# A nanobody against a YiiD C-terminal domain

A single tyrosine projects from a helix in this site, the only aromatic side chain in a patch made largely of aliphatic and small polar residues. The target is a YiiD C-terminal domain-containing protein from Algiphilus, possibly just one domain of it, and the binder is a nanobody. All structures and binding effects here are computed predictions, not measurements.

Target sequence: MLVTPDDATRLLHAQVPLLAHAEVAVSHVDADRVVARAPLSVNGNHHGSAFGGSLSLLGIVTGWLLAYAGQATATPSRNIVVADSHSRYLRPLHADLVAEARWDPDQAAAYRATLAKGERAAVRLRVTVAGDGGTALEQDNRFVTVPA

Starting nanobody: EVQLVESGGGLVQAGDSLRLSCTASGRPVVALMVAWFRQAPGKEREFVSVIIPFFGRTDYADSVRGRFSISADSAKNTVYLQMNSLKPEDTAVYYCAVSSQFNLAEGRRPGAYAHWGQGTQVTVSS

Predicted complex (target, then binder):
Amino acid sequence: MLVTPDDATRLLHAQVPLLAHAEVAVSHVDADRVVARAPLSVNGNHHGSAFGGSLSLLGIVTGWLLAYAGQATATPSRNIVVADSHSRYLRPLHADLVAEARWDPDQAAAYRATLAKGERAAVRLRVTVAGDGGTALEQDNRFVTVPA
Amino acid sequence: EVQLVESGGGLVQAGDSLRLSCTASGRPVVALMVAWFRQAPGKEREFVSVIIPFFGRTDYADSVRGRFSISADSAKNTVYLQMNSLKPEDTAVYYCAVSSQFNLAEGRRPGAYAHWGQGTQVTVSS
């Protein structure tokens, strides 16, 4: 199973056109980890820091992509929606936005096993958004599968 | 709305190669499951090959395995069917079809696909 970051970016922009306007780009994607970026220039405010909404947006879509990519062996594929999201804004970000989502290996195995049975799955993923000054946002997202 | 345009069909001799193209618009092929089917005169539409580009998964009908190869070029939004060692029994109208559901087993059935191209004729003479 091979998908490039450019292909993942195309998928995100097709699924959510707003992400093209925010210039969201995937820089890493595999079954265990996703990194997505967005430029400060289109996601900033007049004070030179990242807009809080863009931080949350990037966190949610990064986690979403990890949950989506985690379906690698599942049939049939499922739509995935965020059911709840909790953001903690820790500090201002004065650089490009970088979000990272990772699986716990046991959690990934359980998620895939549930999907292989054709059952509805839910997973809670932690995402961080950071720049050159440390973590600006921590986010806890619950993603659930729904029928396609 | 997704639209599909097949191209690359023609008249060739047995043993020749031919490459079919299926170009999509309206949706990226990376978000789709894309298949080729074929229909010879008087016969039912027959599965040829399927690709899920996002996951790099492919499948082939036994009659073409080892001779045909399916691939995708996401930048051109195009799926290709490379047909090598062509035989007269490969003569058919070839159709591409797409689904937004990724199920390779169901992908062998025409009923799994909501959108179809107009088809391109491939004729293989001896």

Numbering runs sequentially along each chain and follows no antibody scheme. At the start, the nanobody's CDR1 sets Pro28 against target Ala14, and Val30 against target Asp7 and Leu11. In CDR2, Phe54 meets target Val3, Leu11, Tyr68 and Ala69, while Phe55 covers target Ala69, Gln71 and Ala72. CDR3 runs along target Pro76 and Ser77 and reaches target Ala148, and framework Ser74 hydrogen-bonds to target Asp7. Each round mutates the best design so far and is compared with it.

## Round 1: Met33

With glutamine in place of Met33 in CDR1, predicted binding is improved. Neither side chain keeps a lasting contact with the target, although the nanobody's Asn103 now reaches target Thr75. The polar amide may influence how the loops settle, but the contacts offer no direct explanation. Gln33 is carried forward.

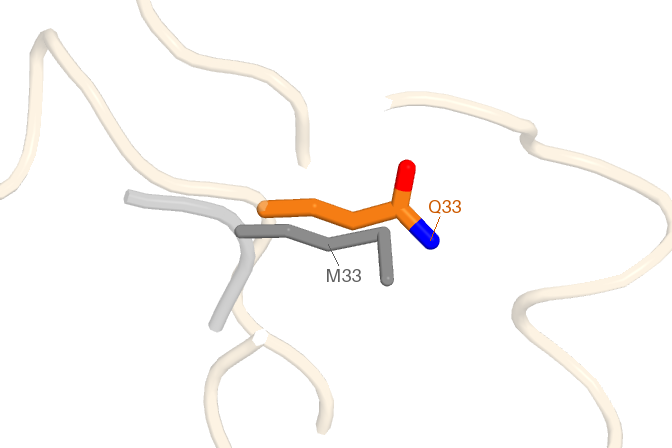
Glutamine in place of Met33, with no target residue near enough to draw; close-ups show old side chains in gray, new ones in orange and target residues in blue. Dashes in these pictures mark polar contacts in a single prediction; the text follows the consensus of the predictions, so the two can differ.

## Round 2: Val30, Ala31 and Asn103

Glutamate in place of Val30, phenylalanine in place of Ala31 and methionine in place of Asn103 are together computed to be strongly unfavorable. The complex can no longer be modelled reliably. Beforehand, Val30 rests on target Leu11, Ala31 grazes target Leu11 and Gln15, and Asn103 lies against target Thr75 and Pro76. A carboxylate beside a leucine and a ring replacing a methyl are both plausible liabilities, but their effects cannot be separated. All three are dropped.

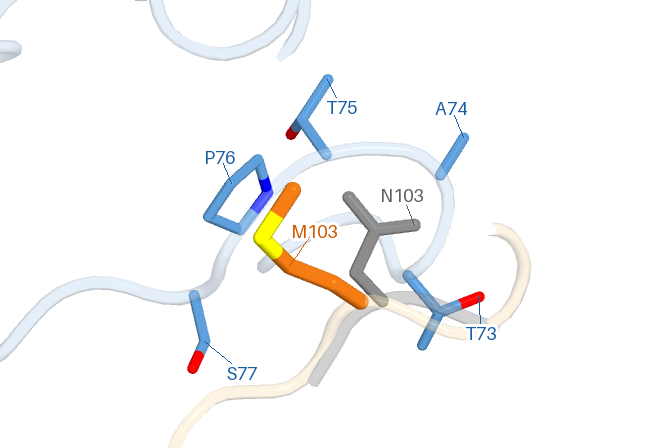
Methionine in place of Asn103, overlaid on the earlier pose beside target residues Thr73 to Ser77.

## Round 3: Val30

Phenylalanine in place of Val30 greatly reduces predicted binding. The valine sits against the helix carrying target Leu11, whereas the variant has no trustworthy pose. Both side chains are hydrophobic, so the likely difficulty is fitting a ring into a space suited to a short, branched residue. Valine stays.

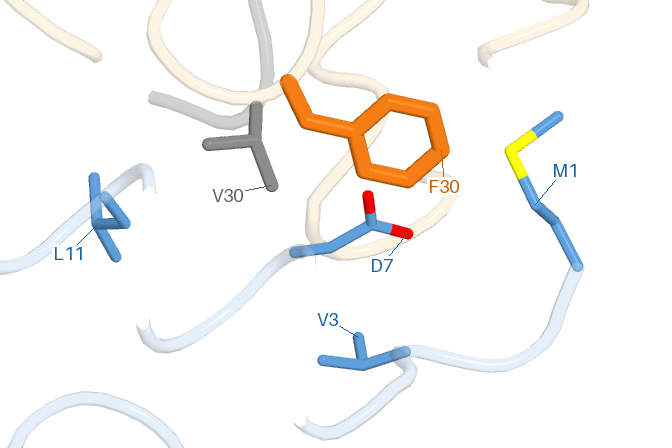
Phenylalanine in place of Val30, with target Met1, Val3, Asp7 and Leu11.

## Round 4: Pro28, Gly56 and Arg57

Predicted binding is improved by the combination of serine in place of Pro28, isoleucine in place of Gly56 and serine in place of Arg57. In CDR2, Gly56 only brushes target Leu2, while Ile56 lays a hydrophobic side chain against both Leu2 and Val3. Ser57 keeps the hydrogen bond that arginine makes to target Thr73 and also nestles against that residue. In CDR1, Ser28 gives up most of the proline's contact with target Ala14.

Elsewhere, Phe54 gains target Leu2 and Ala8, and Phe55 gains target Tyr68. The bond from Ser74 to target Asp7 disappears, as does the contact of Asn103 with target Thr75. A more snugly seated CDR2 is a reasonable reading, though no one mutation can take the credit. All three are carried forward.

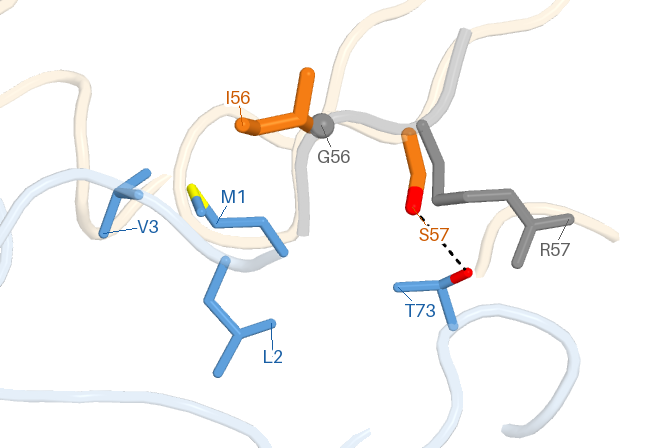
Isoleucine in place of Gly56 and serine in place of Arg57, with target Met1, Leu2, Val3 and Thr73.

## Round 5: Ile52

Leucine in place of Ile52 is computed to be unfavorable. Either isomer touches target Thr73, but with leucine, Ser57 loses both its hydrogen bond and its packing there, and Val30 leaves target Asp7. New bonds from Ser74 to target Asp7 and Arg10, and a renewed contact between Asn103 and target Thr75, do not compensate. Moving the branch point probably shifts how CDR2 sits, and isoleucine is retained.

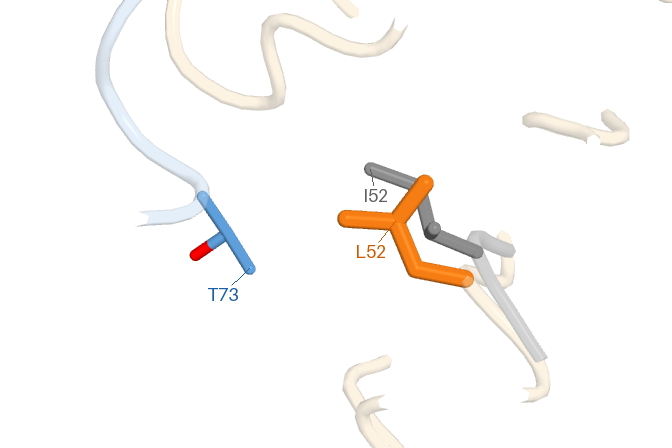
Leucine in place of Ile52, beside target Thr73.

## Round 6: Ala114

Serine in place of Ala114 leaves predicted binding essentially unchanged. This CDR3 position has no persistent contact with the target in either form, so the added hydroxyl presumably finds no partner there. The best design so far keeps its alanine.

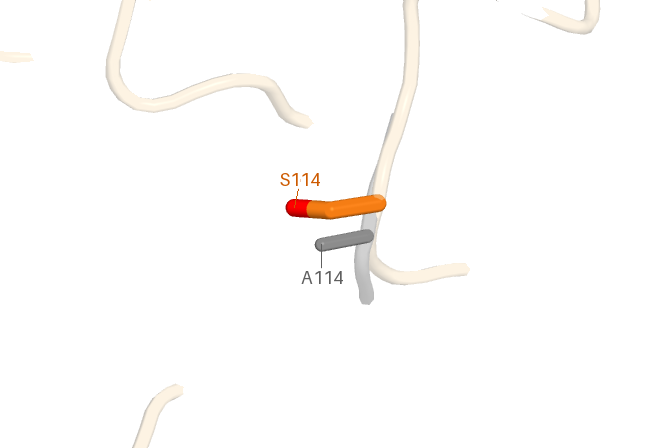
Serine in place of Ala114, with no target residue within drawing range.

## Round 7: Phe54, Phe55 and Gln101

With leucine in place of Phe54, leucine in place of Phe55 and histidine in place of Gln101, predicted binding is sharply reduced. No dependable pose emerges.

In the best design so far, Phe54 is surrounded by target Leu2, Val3, Ala8, Leu11, Leu65, Tyr68 and Ala69, and its backbone hydrogen-bonds to that of Val3. Phe55 spans target Leu2, Tyr68, Ala69, Gln71 and Thr73, while Gln101 touches target Ala148. Removing both rings probably strips away much of the buried surface, but this round cannot apportion the loss. None of the three is kept.

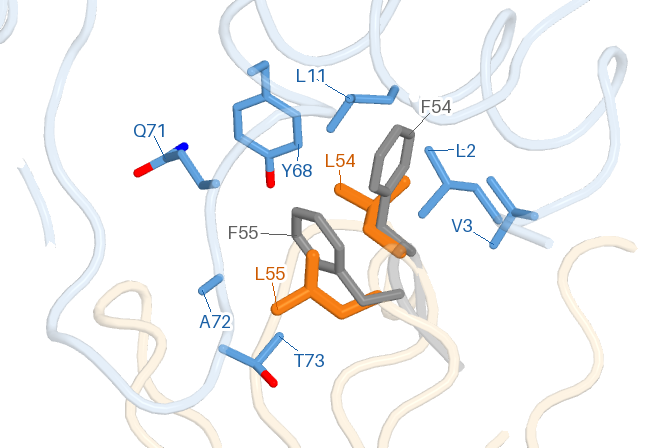
Leucines in place of Phe54 and Phe55, overlaid on the earlier pose with target Leu2, Val3, Leu11, Tyr68, Gln71, Ala72 and Thr73.

## Round 8: Val30

Methionine in place of Val30 is computed to be highly unfavorable. Valine fits against target Asp7 and Leu11, but methionine leaves the docking uncertain. Since a flexible hydrophobic chain fares as poorly as a rigid ring, the position seems to need valine's compact shape, and it remains.

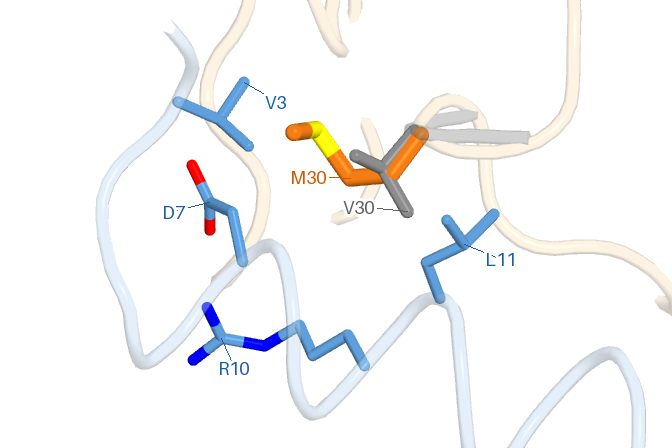
Methionine in place of Val30, overlaid on the earlier pose with target Val3, Asp7, Arg10 and Leu11.

## Round 9: Phe54

Leucine in place of Phe54, this time alone, greatly reduces predicted binding. The nanobody again cannot be placed with confidence, so this mutation would suffice to account for round 7. Leucine is hydrophobic but probably too short to fill the pocket between target Val3, Leu11, Leu65 and Tyr68. Phenylalanine stays.

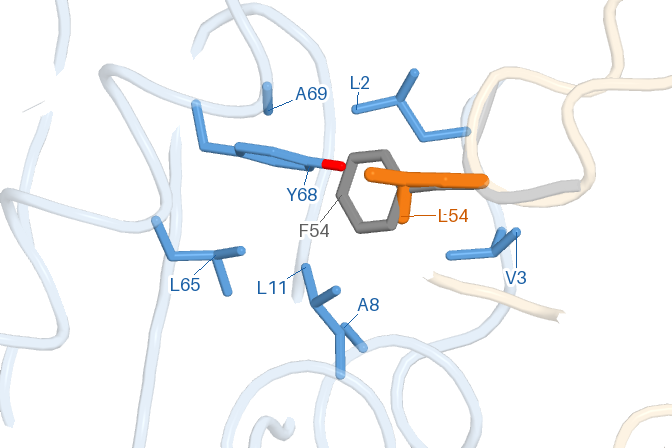
Leucine in place of Phe54, overlaid on the earlier pose among target Leu2, Val3, Ala8, Leu11, Leu65, Tyr68 and Ala69.

## Round 10: Leu104

Predicted binding is reduced with arginine in place of Leu104 in CDR3. Leucine lies against target Thr73 and shares a backbone hydrogen bond with it, and arginine holds neither interaction. Ser57 loses its bond to the same threonine, Val30 parts from target Asp7, and Phe54 from target Ala8.

Ser74 gains bonds to target Asp7 and Arg10, and Gln101 gains one to the backbone of target Ser77. As in round 5, added polar contacts elsewhere do not appear to repay a loosened hold on the threonine. Leucine is kept.

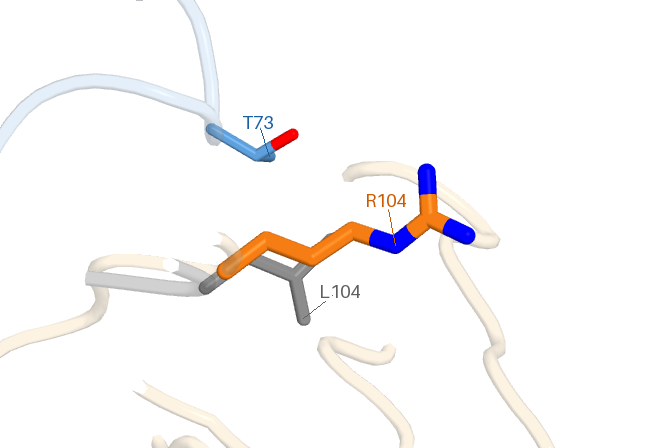
Arginine in place of Leu104, near target Thr73.

## Round 11: Ile56

Valine in place of Ile56 is computed to be about neutral. The shorter side chain still reaches target Leu2 and Val3, and Asn103 picks up target Thr75. Either branched hydrophobe evidently serves, so isoleucine's extra carbon seems to add little. The design continues with Ile56.

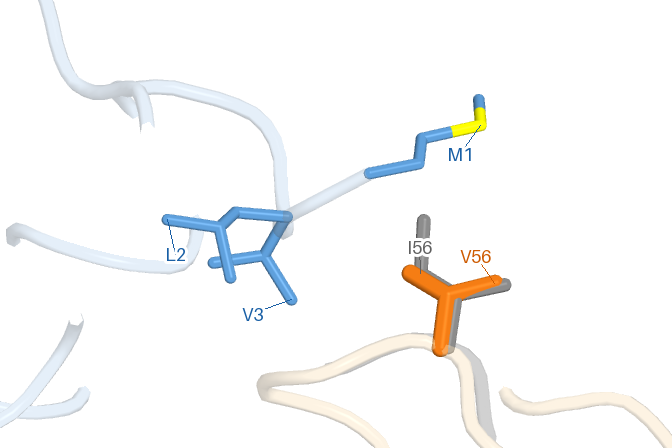
Valine in place of Ile56, with target Met1, Leu2 and Val3.

## Round 12: Ser57

For alanine in place of Ser57, predicted binding is much reduced. Serine hydrogen-bonds to target Thr73 and sits close against it, whereas alanine makes no sustained contact. The two differ only by a hydroxyl, which points to that bond as important, and the original arginine could also supply it. Serine is retained.

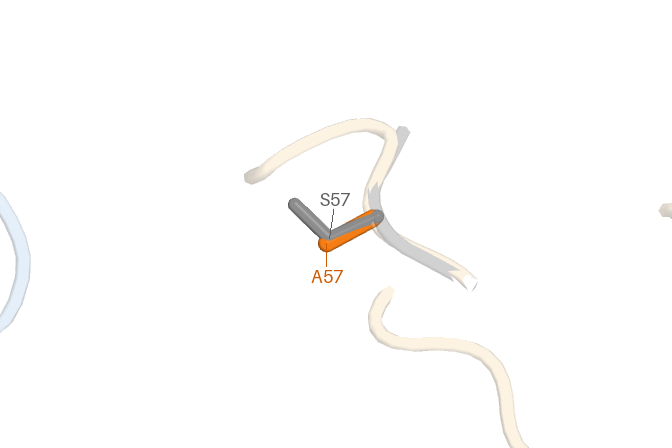
Alanine in place of Ser57, with the old binder overlaid on the new pose and no target residue near enough to draw.

## Round 13: Pro53, Phe102 and Asn103

Methionine in place of Pro53, glutamine in place of Phe102 and valine in place of Asn103 are jointly computed to be very unfavorable. The variant has no convincing pose. Before the change, Pro53 only skims target Val3, and Asn103 touches target Pro76. Phe102 does much more, contacting target Tyr68, Gln71, Thr73 and Ser77 while its backbone hydrogen-bonds to Ser77. Losing that ring is the natural suspect, but it is not tested alone. All three are discarded.

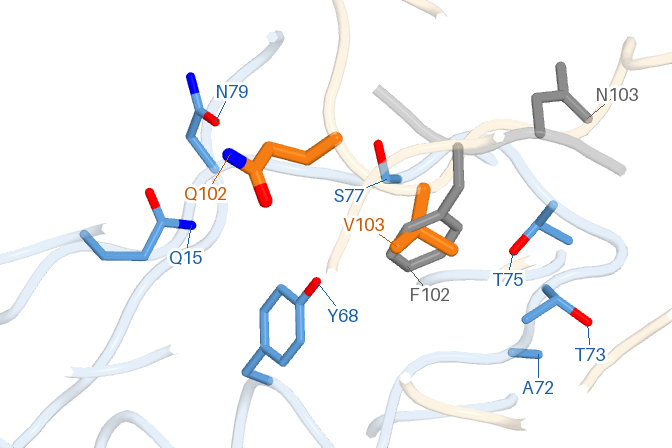
Glutamine in place of Phe102 and valine in place of Asn103, overlaid on the earlier pose with target residues including Tyr68, Thr73, Thr75 and Ser77.

## Round 14: Phe54

Isoleucine in place of Phe54 reduces predicted binding severely. No reliable arrangement is found for the complex. Branching next to the backbone, isoleucine probably reaches no better than leucine toward target Leu65 and Tyr68, which the ring contacts. Phe54 is kept.

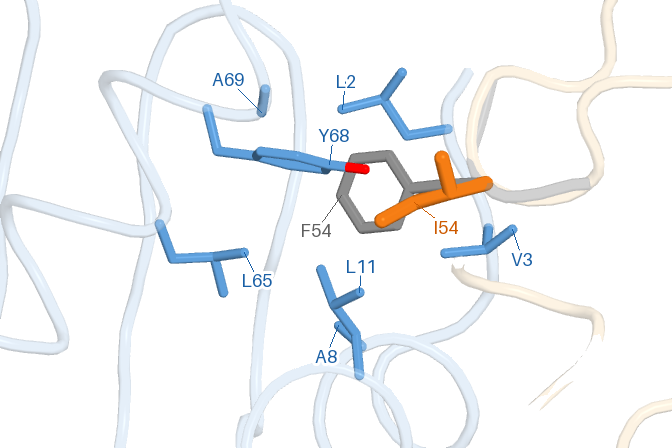
Isoleucine in place of Phe54, overlaid on the earlier pose among target Leu2, Val3, Ala8, Leu11, Leu65, Tyr68 and Ala69.

## Round 15: Phe54

Methionine in place of Phe54 is computed to be strongly unfavorable. Once more the pose is unresolved. Methionine offers length and flexibility but lacks a broad, flat face. Taken with leucine and isoleucine, it suggests that the pocket beside target Tyr68 needs the bulk and shape of a ring. Phenylalanine remains.

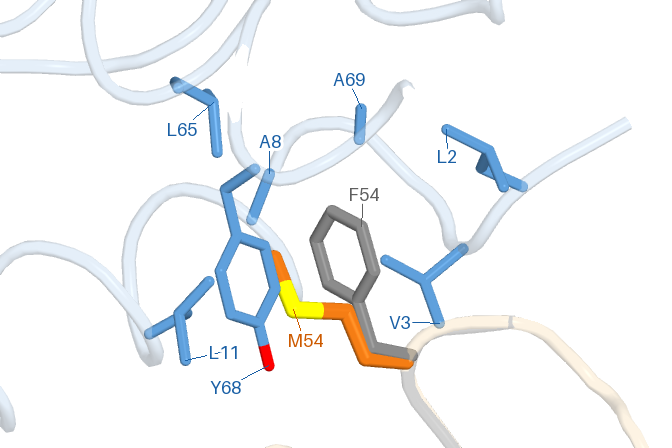
Methionine in place of Phe54, overlaid on the earlier pose among target Leu2, Val3, Ala8, Leu11, Leu65, Tyr68 and Ala69.

## Round 16: Pro53

With valine in place of Pro53, predicted binding is improved. Proline just grazes target Val3, valine has no regular contact at all, and Leu104 loses its packing against target Thr73, so the contacts do not explain the gain. Releasing proline's backbone constraint may help CDR2 present the adjacent Phe54. Val53 is carried forward.

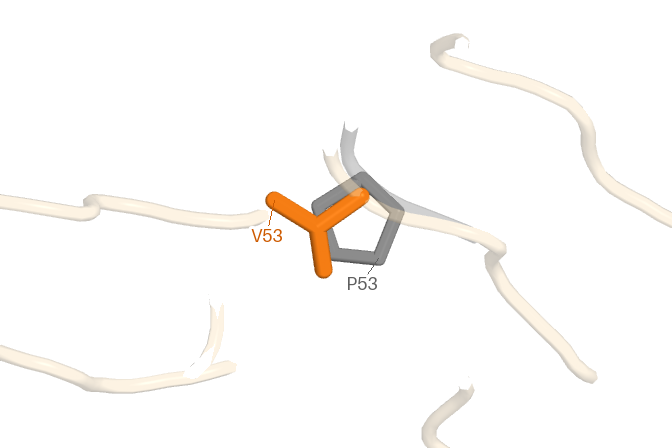
Valine in place of Pro53, with no target residue close enough to show.

## Round 17: Gly107, Arg109 and Ala112

Alanine in place of Gly107, leucine in place of Arg109 and glutamate in place of Ala112 together reduce predicted binding. None of these CDR3 positions stays in touch with the target, before or after. Yet Ile52 loses target Thr73, and Phe55 trades target Tyr68 and Thr73 for Ala72. An altered CDR3 shape may be disturbing CDR2, though no single mutation can be blamed. The set is not adopted.

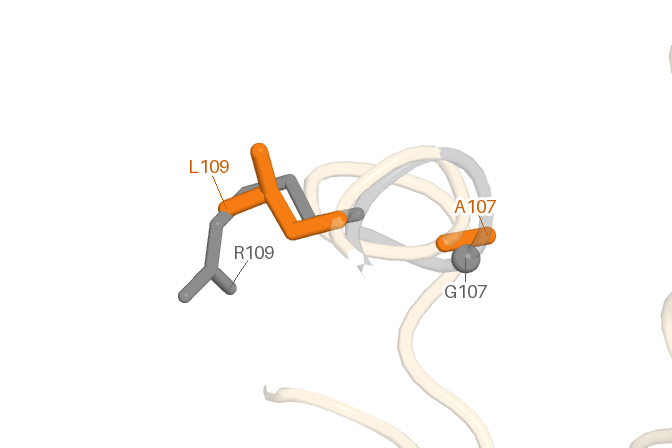
Alanine in place of Gly107 and leucine in place of Arg109, with no target residue near enough to appear.

## The resulting design

The best design overall comes from round 16 and carries Ser28, Gln33, Val53, Ile56 and Ser57. Its predicted binding is greatly improved over the start, and its interface is modelled with confidence.

Final nanobody: EVQLVESGGGLVQAGDSLRLSCTASGRSVVALQVAWFRQAPGKEREFVSVIIVFFISTDYADSVRGRFSISADSAKNTVYLQMNSLKPEDTAVYYCAVSSQFNLAEGRRPGAYAHWGQGTQVTVSS

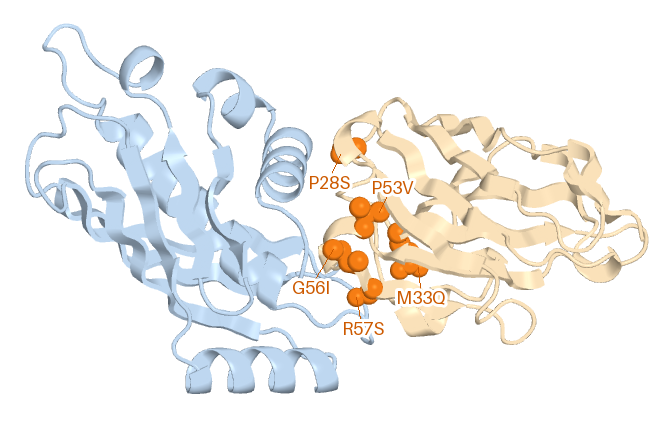
The whole final complex, with the target in pale blue, the nanobody in pale orange and side chains that differ from the start as orange spheres.

## What this target wants

The predictions favor phenylalanine at nanobody position 54, filling the hydrophobic pocket around target Leu11, Leu65 and Tyr68. Phe55 and Phe102 also meet that tyrosine and look worth keeping, although neither is mutated alone. Position 30 favors compact valine against the target helix, and position 56 takes isoleucine or valine against target Leu2 and Val3.

Target Thr73 is the other focus. The models favor a hydrogen-bonding side chain at nanobody position 57, isoleucine at 52, and leucine at 104, whose backbone bonds to the threonine. The backbone of Phe102 secures CDR3 to target Ser77. Gln33 and Val53 are favored too, apparently through indirect effects.

The changes predicted to be worth avoiding are aliphatic replacements for Phe54, larger side chains at 30, alanine at 57, and mutations that gain peripheral hydrogen bonds while loosening the hold on target Thr73.